# Substitutions in an antibody Fv against phosphoenolpyruvate--glycerone phosphotransferase

The target was phosphoenolpyruvate--glycerone phosphotransferase.

Target sequence (residues unprefixed): MIGIILVSHSQKITDGTKEMIEEMTGKCDQVRIISAGGTGDGRIGTNAIMIMEAIEANKDCQNIFIFCDIGSAVLSSESAVDLIEDSELLSKVEIIDAPLVEGSFAVAVKSTVTQEKEEILSELSYL

Starting Fv (heavy chain H:, light chain L:, each numbered sequentially): VH: EVQLEESGPELVKPGASVKISCKASGYRFIRYPINWLRQKPGQGLEWIGWVDPLETNYNEKFKDKATLTADTSSSIVYMHLSSLTSDDNAVYFCTRLARIGSKAYWGEGTLLTVSS VL: DILMTQTPLSLPVSLGDQASISCRSSQSLLRKNGNNDLEWYLQKPGQSPTLLIYKVSNLASGVPDRFSGSGSGTDFTLKISRVEAEDLGVYYCFQEYDYPYTFGAGTKLEVK

Co-folded model of the target and the binder:
Amino acid sequence: MIGIILVSHSQKITDGTKEMIEEMTGKCDQVRIISAGGTGDGRIGTNAIMIMEAIEANKDCQNIFIFCDIGSAVLSSESAVDLIEDSELLSKVEIIDAPLVEGSFAVAVKSTVTQEKEEILSELSYL
Amino acid sequence: EVQLEESGPELVKPGASVKISCKASGYRFIRYPINWLRQKPGQGLEWIGWVDPLETNYNEKFKDKATLTADTSSSIVYMHLSSLTSDDNAVYFCTRLARIGSKAYWGEGTLLTVSS
Amino acid sequence: DILMTQTPLSLPVSLGDQASISCRSSQSLLRKNGNNDLEWYLQKPGQSPTLLIYKVSNLASGVPDRFSGSGSGTDFTLKISRVEAEDLGVYYCFQEYDYPYTFGAGTKLEVK
């Protein structure tokens, strides 16, 4: 199973991106998408603990890919990775340098047909 | 190509304020914070802070001296320096640092001279 | 604040010599993912700093392979296998591990 974590300063952005992807992929056992945008209390911002909890929620996935929209969301995601204590889990986590919506969609769709990391991430070379 | 274009040199009197600009081009502006640094004559480099469209982060040393803003529509960041003294004489650089994207890009620097 | 201590502060060389510059941080720069957020810059007179090496050992684009970086944790080294005239200037180590980001005091590489 491939884990996808969506990070933005707005929970509505990550909720909407998850909704759109899941409408196109349907229910499947190959991909788990977690909306981790916002502060957790409806405010604009990021929350490294929420992102860390999203990583932990995907610990049974073979790979976990984090997508961000704005540069400070990337920095928050890096802070969340620093909170992970399990070294096996850490080896599975990558923050992807791709557009939040287009990149996560491409990776999610490709993950429904292959679980090979290099094949999945090859979709991003065209962005 | 990625470019950071700083505003030109500034000559100001003690007690004044100045606003230095940095125009970014050749990349997706919102994806990378812009950092500001200071280099006093004959000295090393000090990090002032970074800014993106939604957040700022400051070196505590500069918290009461510098204010960073971003104008996403023009892809310009600004640094406002207040209550200038001769201690603020320096070259000020904007930069996209390598932590995100593994590449660094620097402005040419803005010379600030505070004199009576 | 993480203190970055460079040695030596001045390094006179003959062209063609090997050169070695040390950088020591007051705290470990080693992230849990195994990376160290340690960079090396060269600044020539009147110019902006230029990135030479990122994450300890990765050469930046266009940097000659006579430059190399090594180290981990608190102890890092920049080496130049054969110094050329274009290599002269001030070298800085720089950490992006924790706020505030900090530079070493610089090492001036100059002809003796």
């Amino acid at each position: 199973m491939i884990g996808i974590i969506l990070v933005s300063h707005s929970q509505k952005i990550t909720d909407g991106t998850k909704e759109m992807i899941e409408e196109m992929t349907g229910k499947c056992d190959q991909v788990r998408i977690i909306s981790a945008g916002g502060t957790g209390d409806g405010r604009i911002g990021t929350n490294a603990i929420m992102i860390m909890e999203a990583i932990e929620a995907n610990k049974d996935c073979q790979n976990i890919f984090i997508f961000c929209d704005i540069g400070s969301a990337v920095l928050s995601s890096e802070s969340a990775v620093d909170l992970i204590e399990d070294s096996e889990l850490l080896s599975k986590v990558e923050i992807i340098d791709a557009p939040l919506v287009e990149g996560s969609f491409a990776v999610a769709v490709k993950s429904t047909v292959t679980q090979e990391k290099e094949e999945i991430l090859s979709e991003l070379s065209y962005l | 190509e990625v470019q950071l274009e700083e505003s030109g040199p500034e000559l100001v009197k003690p007690g004044a304020s100045v606003k230095i600009s940095c125009k970014a081009s050749g990349y997706r502006f919102i994806r990378y914070p812009i950092n500001w640094l200071r280099q006093k004559p004959g000295q090393g480099l000090e990090w002032i802070g970074w800014v993106d469209p939604l957040e700022t982060n400051y070196n505590e040393k500069f918290k009461d001296k510098a204010t960073l803003t971003a104008d996403t529509s023009s892809s310009i960041v600004y640094m406002h320096l207040s209550s200038l003294t001769s201690d603020d004489n320096a070259v000020y650089f904007c930069t996209r640092l390598a932590r995100i994207g593994s590449k660094a890009y620097w402005g040419e620097g803005t010379l600030l001279t505070v004199s009576s | 604040d993480i203190l970055m201590t460079q040695t030596p502060l001045s390094l006179p060389v003959s062209l063609g010599d090997q050169a070695s510059i040390s950088c020591r941080s007051s705290q470990s720069l080693l992230r849990k993912n195994g990376n160290n957020d340690l960079e090396w810059y060269l600044q020539k007179p009147g110019q902006s700093p230029t990135l030479l090496i990122y994450k300890v050992s990765n050469l930046a684009s266009g940097v000659p392979d006579r430059f190399s970086g090594s180290g981990s944790g608190t102890d890092f080294t920049l080496k130049i296998s054969r110094v050329e005239a274009e290599d002269l200037g001030v070298y800085y180590c720089f950490q992006e591990y924790d706020y505030p980001y900090t530079f070493g005091a610089g090492t001036k590489l100059e002809v003796k």

All structures and changes in binding were computed predictions, not laboratory measurements.

## Methionine, serine, phenylalanine and isoleucine in place of H:Ile30, H:Tyr32, H:Asp52 and H:Leu54

These substitutions in CDR-H1 and CDR-H2 were predicted to weaken binding greatly. In the parent, H:Ile30 hydrogen-bonded to target Gly71 through its backbone, H:Asp52 hydrogen-bonded to Ser72, and H:Leu54 rested against His9 and Ile70. The variant could not be placed reliably, leaving the cause unresolved.

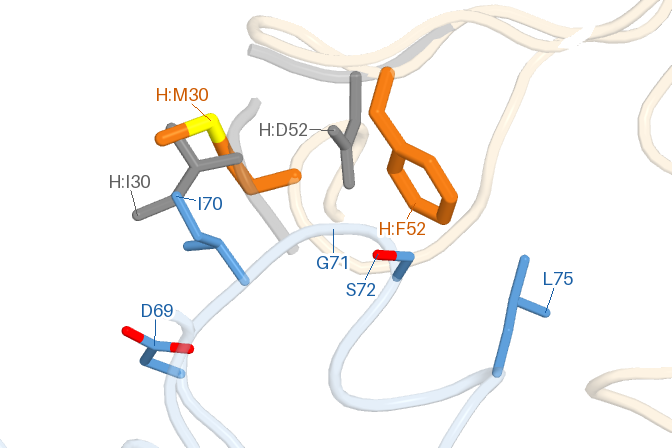
Phenylalanine and methionine in place of H:Asp52 and H:Ile30, near Ile70, Gly71 and Ser72, with old side chains gray, new ones orange and target residues blue. In every panel, a dashed line is a polar contact in that particular model; the description keeps to bonds found in a majority of the models.

## Methionine in place of H:Pro33

Methionine at this CDR-H1 position left predicted binding essentially unchanged. The longer side chain kept proline's contact with Gly71 and reached helical Leu75, but the added hydrophobic contact brought no clear benefit. The parent was retained.

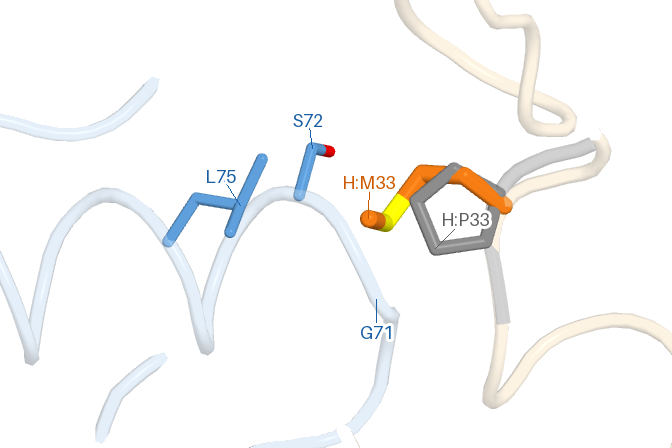
Methionine in place of H:Pro33, beside Gly71, Ser72 and Leu75.

## Valine, threonine, asparagine and valine in place of H:Tyr32, H:Leu54, H:Glu55 and H:Ile100

The calculation strongly disfavored this variant. In the parent, H:Leu54 and H:Glu55 engaged His9, while H:Ile100 in CDR-H3 lay against Gly71, Val74 and Leu75. Shortening all four side chains may have loosened the fit, although no dependable model of the complex emerged to show this.

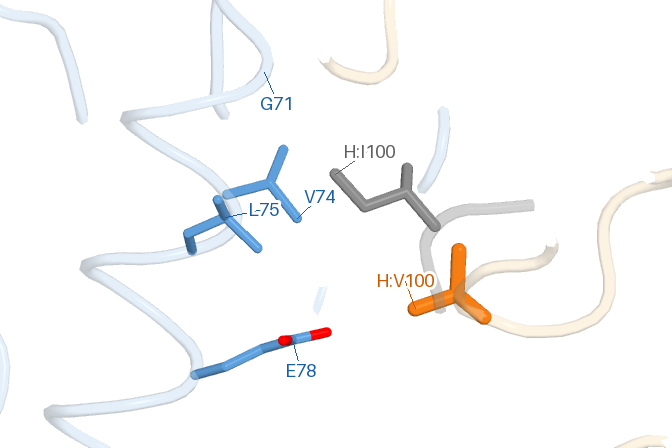
Valine in place of H:Ile100, superimposed on the parent's pose, with Gly71, Val74, Leu75 and Glu78.

## Proline in place of H:Leu54

Predicted binding was weaker with proline in CDR-H2. It still met His9 but touched Ile44 instead of Ile70, which also lost contact with H:Asp52. H:Arg31 exchanged a hydrogen bond to Ala98 for one to Gly71. Leucine's longer reach probably covered hydrophobic Ile70 better than the compact ring did.

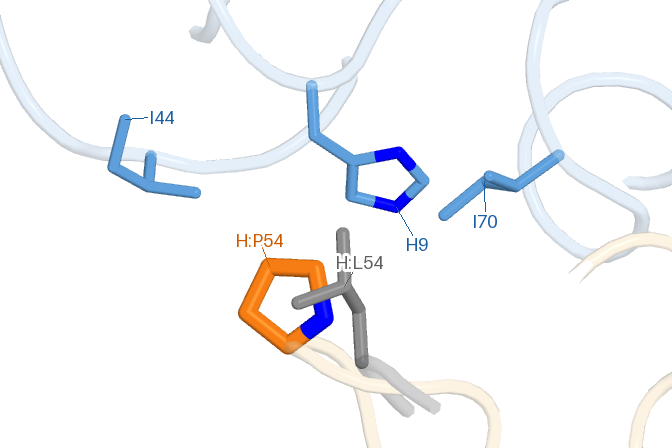
Proline in place of H:Leu54, near His9, Ile44 and Ile70.

## Valine and serine in place of H:Ile30 and H:Arg99

The predicted effect of this pair was negative. Valine preserved the backbone hydrogen bond to Gly71. In CDR-H3, serine reduced arginine's salt bridge with Glu78 to a hydrogen bond, and Leu75 lost its contacts with that position and H:Ile100. Removing arginine seemed the likelier cause, though neither substitution was tested alone.

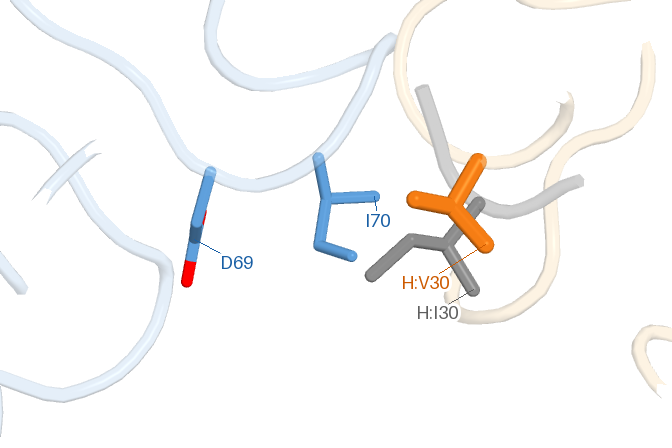
Valine in place of H:Ile30, beside Asp69 and Ile70.

## Glycine, glutamine, glutamine and arginine in place of H:Ile30, H:Pro33, H:Asp52 and L:Lys32

Predicted binding was far weaker for this combination. The three heavy-chain residues had held the Ile70–Ser72 segment, and L:Lys32 in CDR-L1 had hydrogen-bonded to the Asp82 backbone. The variant's placement was too uncertain to reveal which contacts were lost.

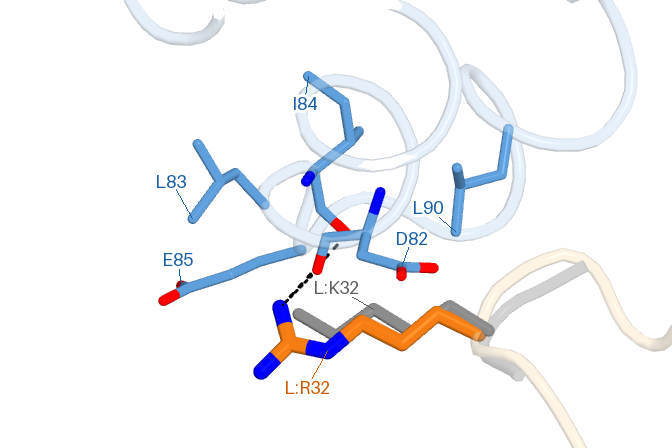
Arginine in place of L:Lys32, near Asp82, Ile84, Glu85 and Leu90.

## Phenylalanine and glutamine in place of H:Asp52 and H:Glu55

Removing these two CDR-H2 charges had a neutral predicted effect. Phenylalanine traded aspartate's hydrogen bonds with Ser72 for contact with Gly71 and Leu75, while glutamine bonded to the Ser72 backbone instead of His9. The Fv shifted, and H:Arg28 took over the Asp97 salt bridge from H:Arg31. Gains and losses apparently balanced, and the starting design remained the parent.

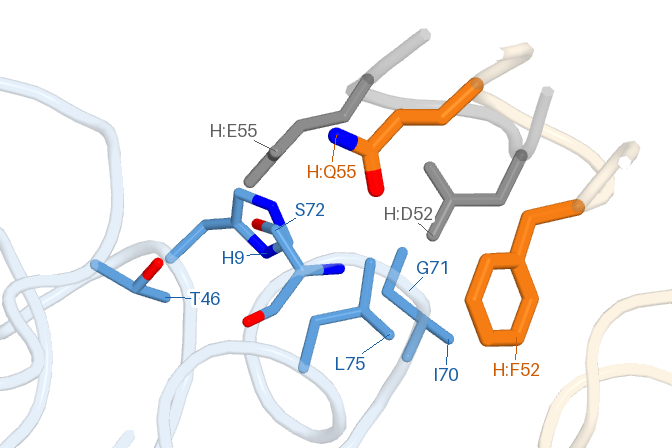
Phenylalanine and glutamine in place of H:Asp52 and H:Glu55, with His9, Gly71, Ser72 and Leu75.

## Methionine and serine in place of H:Pro33 and L:Tyr99

This pair was predicted to strengthen binding, and both substitutions were carried forward. Methionine again reached Leu75, which H:Ile100 ceased to touch. In CDR-L3, tyrosine had only grazed Leu75, and serine made no persistent contact. Because methionine alone had been neutral, serine probably contributed, by itself or in combination, though the contacts did not show how.

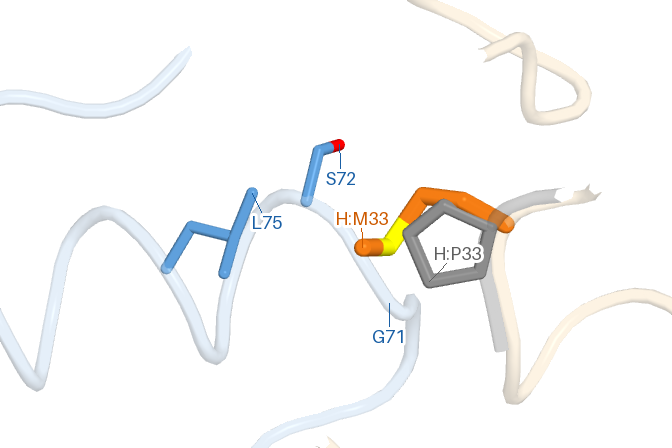
Methionine in place of H:Pro33, with Gly71, Ser72 and Leu75.

## Leucine in place of H:Ile100

Leucine was disfavored by the calculation relative to the new parent. It stayed against Val74 but left Gly71 for Ile95 and Asp97, while L:Lys32 lost contact with Leu90. Since the two side chains are isomers, shape appeared to matter here as well as hydrophobicity.

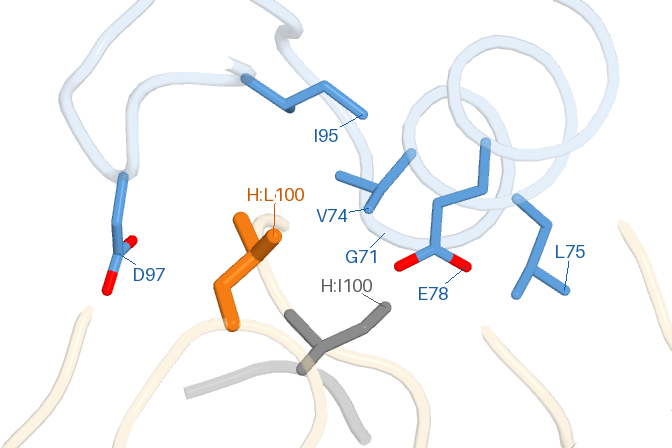
Leucine in place of H:Ile100, among Gly71, Val74, Ile95 and Asp97.

## Leucine and asparagine in place of H:Ile100 and L:Lys32

Predicted binding was about level with the parent's, and the pair was not adopted. Leucine made the same contacts as it had alone. Asparagine gave up lysine's salt bridge with Glu85 and contact with Leu90, kept the hydrogen bonds to the Asp82 and Ile84 backbones, and added one from its own backbone to Asp82. Its fit at this helix end seemed to offset the cost of leucine.

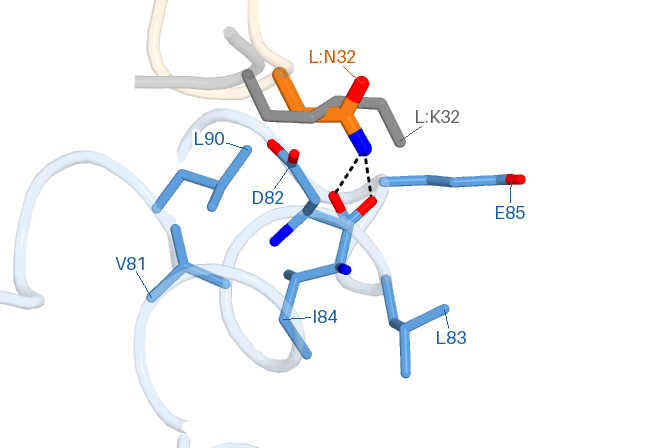
Asparagine in place of L:Lys32, near Asp82, Ile84, Glu85 and Leu90.

## Lysine and histidine in place of L:Arg31 and L:Tyr101

These light-chain substitutions were predicted to weaken binding. Lysine preserved the salt bridge with Asp82, but neighboring L:Lys32 lost its hold on Asp82 and Leu90. Histidine in CDR-L3 lacked tyrosine's marginal contact with Leu75. Either substitution could have been responsible.

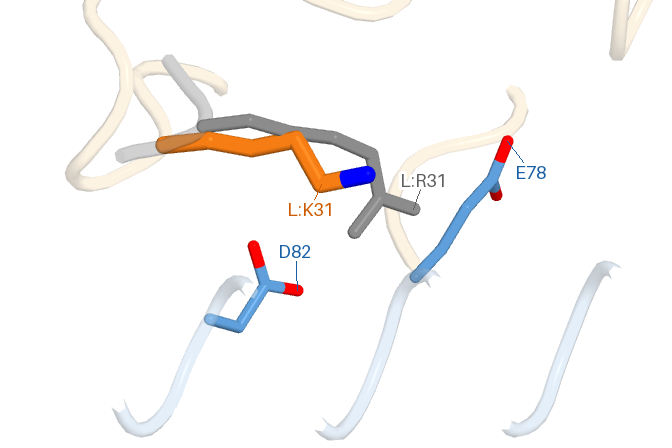
Lysine in place of L:Arg31, with Glu78 and Asp82.

## Valine in place of both H:Leu54 and H:Ile100

The two valines had a negative predicted effect. H:Val54 still touched His9 and Ile70, whereas H:Val100 kept Val74 and exchanged Gly71 for Asp97. The smaller side chains may have filled their sites less completely, and new CDR-H1 contacts with Asp97, Pro99 and Glu102 did not compensate.

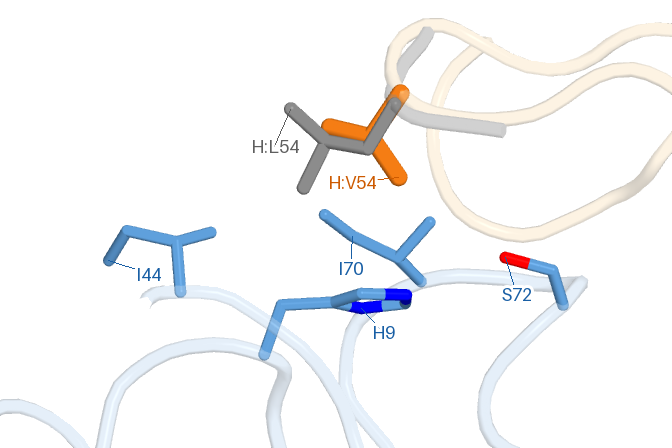
Valine in place of H:Leu54, near His9, Ile44 and Ile70.

## Tyrosine in place of L:Arg31

This single substitution made predicted binding much weaker. Tyrosine lay against Asp82 but, being uncharged, could not replace arginine's salt bridge. L:Lys32 also lost its hydrogen bond to the Asp82 backbone, and CDR-H3 lost contacts with Gly71 and Leu75. The result suggested that this acidic helix face needed a positive partner.

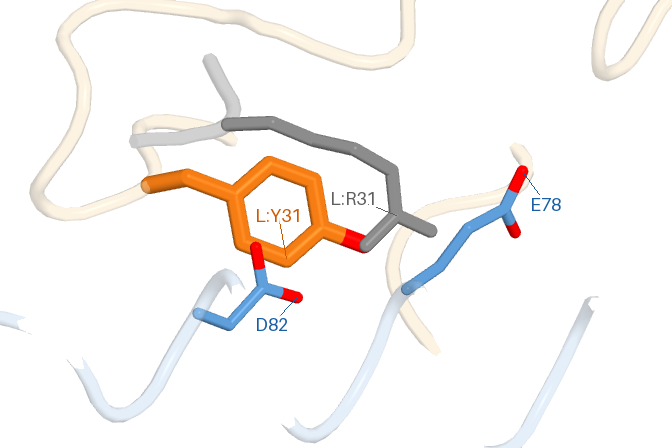
Tyrosine in place of L:Arg31, with Glu78 and Asp82.

## Proline, threonine, asparagine and alanine in place of H:Ala98, H:Gly101, L:Lys32 and L:Val56

The calculation favored this variant, which became the parent. Asparagine again exchanged the Glu85 salt bridge for additional hydrogen bonding with Asp82. Threonine, like glycine, only brushed Asp97, and neither H:Pro98 in CDR-H3 nor L:Ala56 in CDR-L2 made lasting target contact. Elsewhere, H:Tyr32 settled against Asp97, H:Met33 against Ser72 and H:Ile100 against Glu78, while CDR-H3 released Gly71 and Leu75. Proline and threonine may have stiffened that loop, but no individual contribution was isolated.

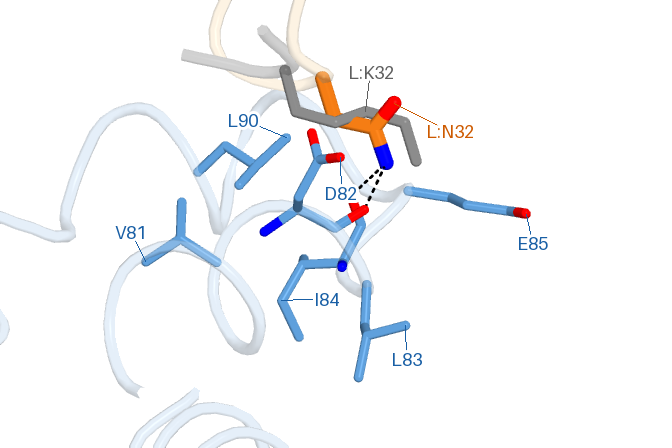
Asparagine in place of L:Lys32, beside Val81, Asp82, Ile84 and Glu85.

## Aspartate in place of H:Arg28

Predicted binding was stronger after this charge reversal in CDR-H1, and it was kept. Arginine had made only glancing contact with Pro99 and Glu102, and aspartate had no consistent partner. The contacts at this position did not explain the gain.

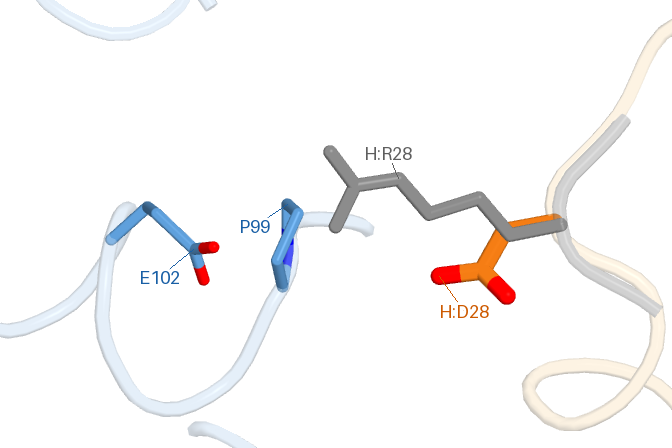
Aspartate in place of H:Arg28, near Pro99 and Glu102.

## The final design and the target's preferences

This last variant was the best overall, with far stronger predicted binding than the starting Fv and a confidently modelled interface. It carried H:Asp28, H:Met33, H:Pro98, H:Thr101, L:Asn32, L:Ala56 and L:Ser99.

Final Fv: VH: EVQLEESGPELVKPGASVKISCKASGYDFIRYMINWLRQKPGQGLEWIGWVDPLETNYNEKFKDKATLTADTSSSIVYMHLSSLTSDDNAVYFCTRLPRITSKAYWGEGTLLTVSS VL: DILMTQTPLSLPVSLGDQASISCRSSQSLLRNNGNNDLEWYLQKPGQSPTLLIYKASNLASGVPDRFSGSGSGTDFTLKISRVEAEDLGVYYCFQEYDSPYTFGAGTKLEVK

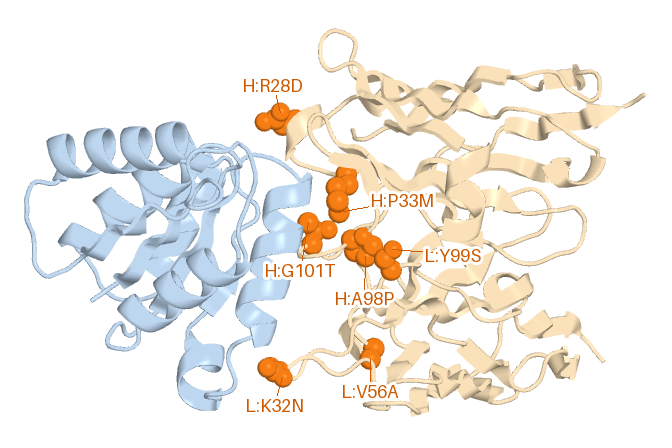
The final complex, with the target pale blue, the Fv pale orange and side chains that differ from the start as orange spheres.

The predictions favored arginines facing the target's acidic residues: L:Arg31 at Asp82, the best-supported pairing, H:Arg99 at Glu78, and H:Arg31, which was never varied, at Asp97. They also favored substantial hydrophobic side chains, with H:Leu54 on His9 and Ile70 and H:Ile100 on Val74 and Ile95, alongside the unchanged H:Trp50 on Leu75. Hydrogen bonds came from the H:Ile30 backbone at Gly71, H:Asp52 at Ser72, H:Glu55 at His9 and the short, polar L:Asn32 at Asp82 and Ile84, although the two CDR-H2 acids could be replaced together at little predicted cost.

The calculation argued against removing the positive charge opposite Asp82 and, less directly, Glu78. It also disfavored every variant that shortened H:Leu54 or H:Ile100, and the broad sets of substitutions around Ile70–Ser72.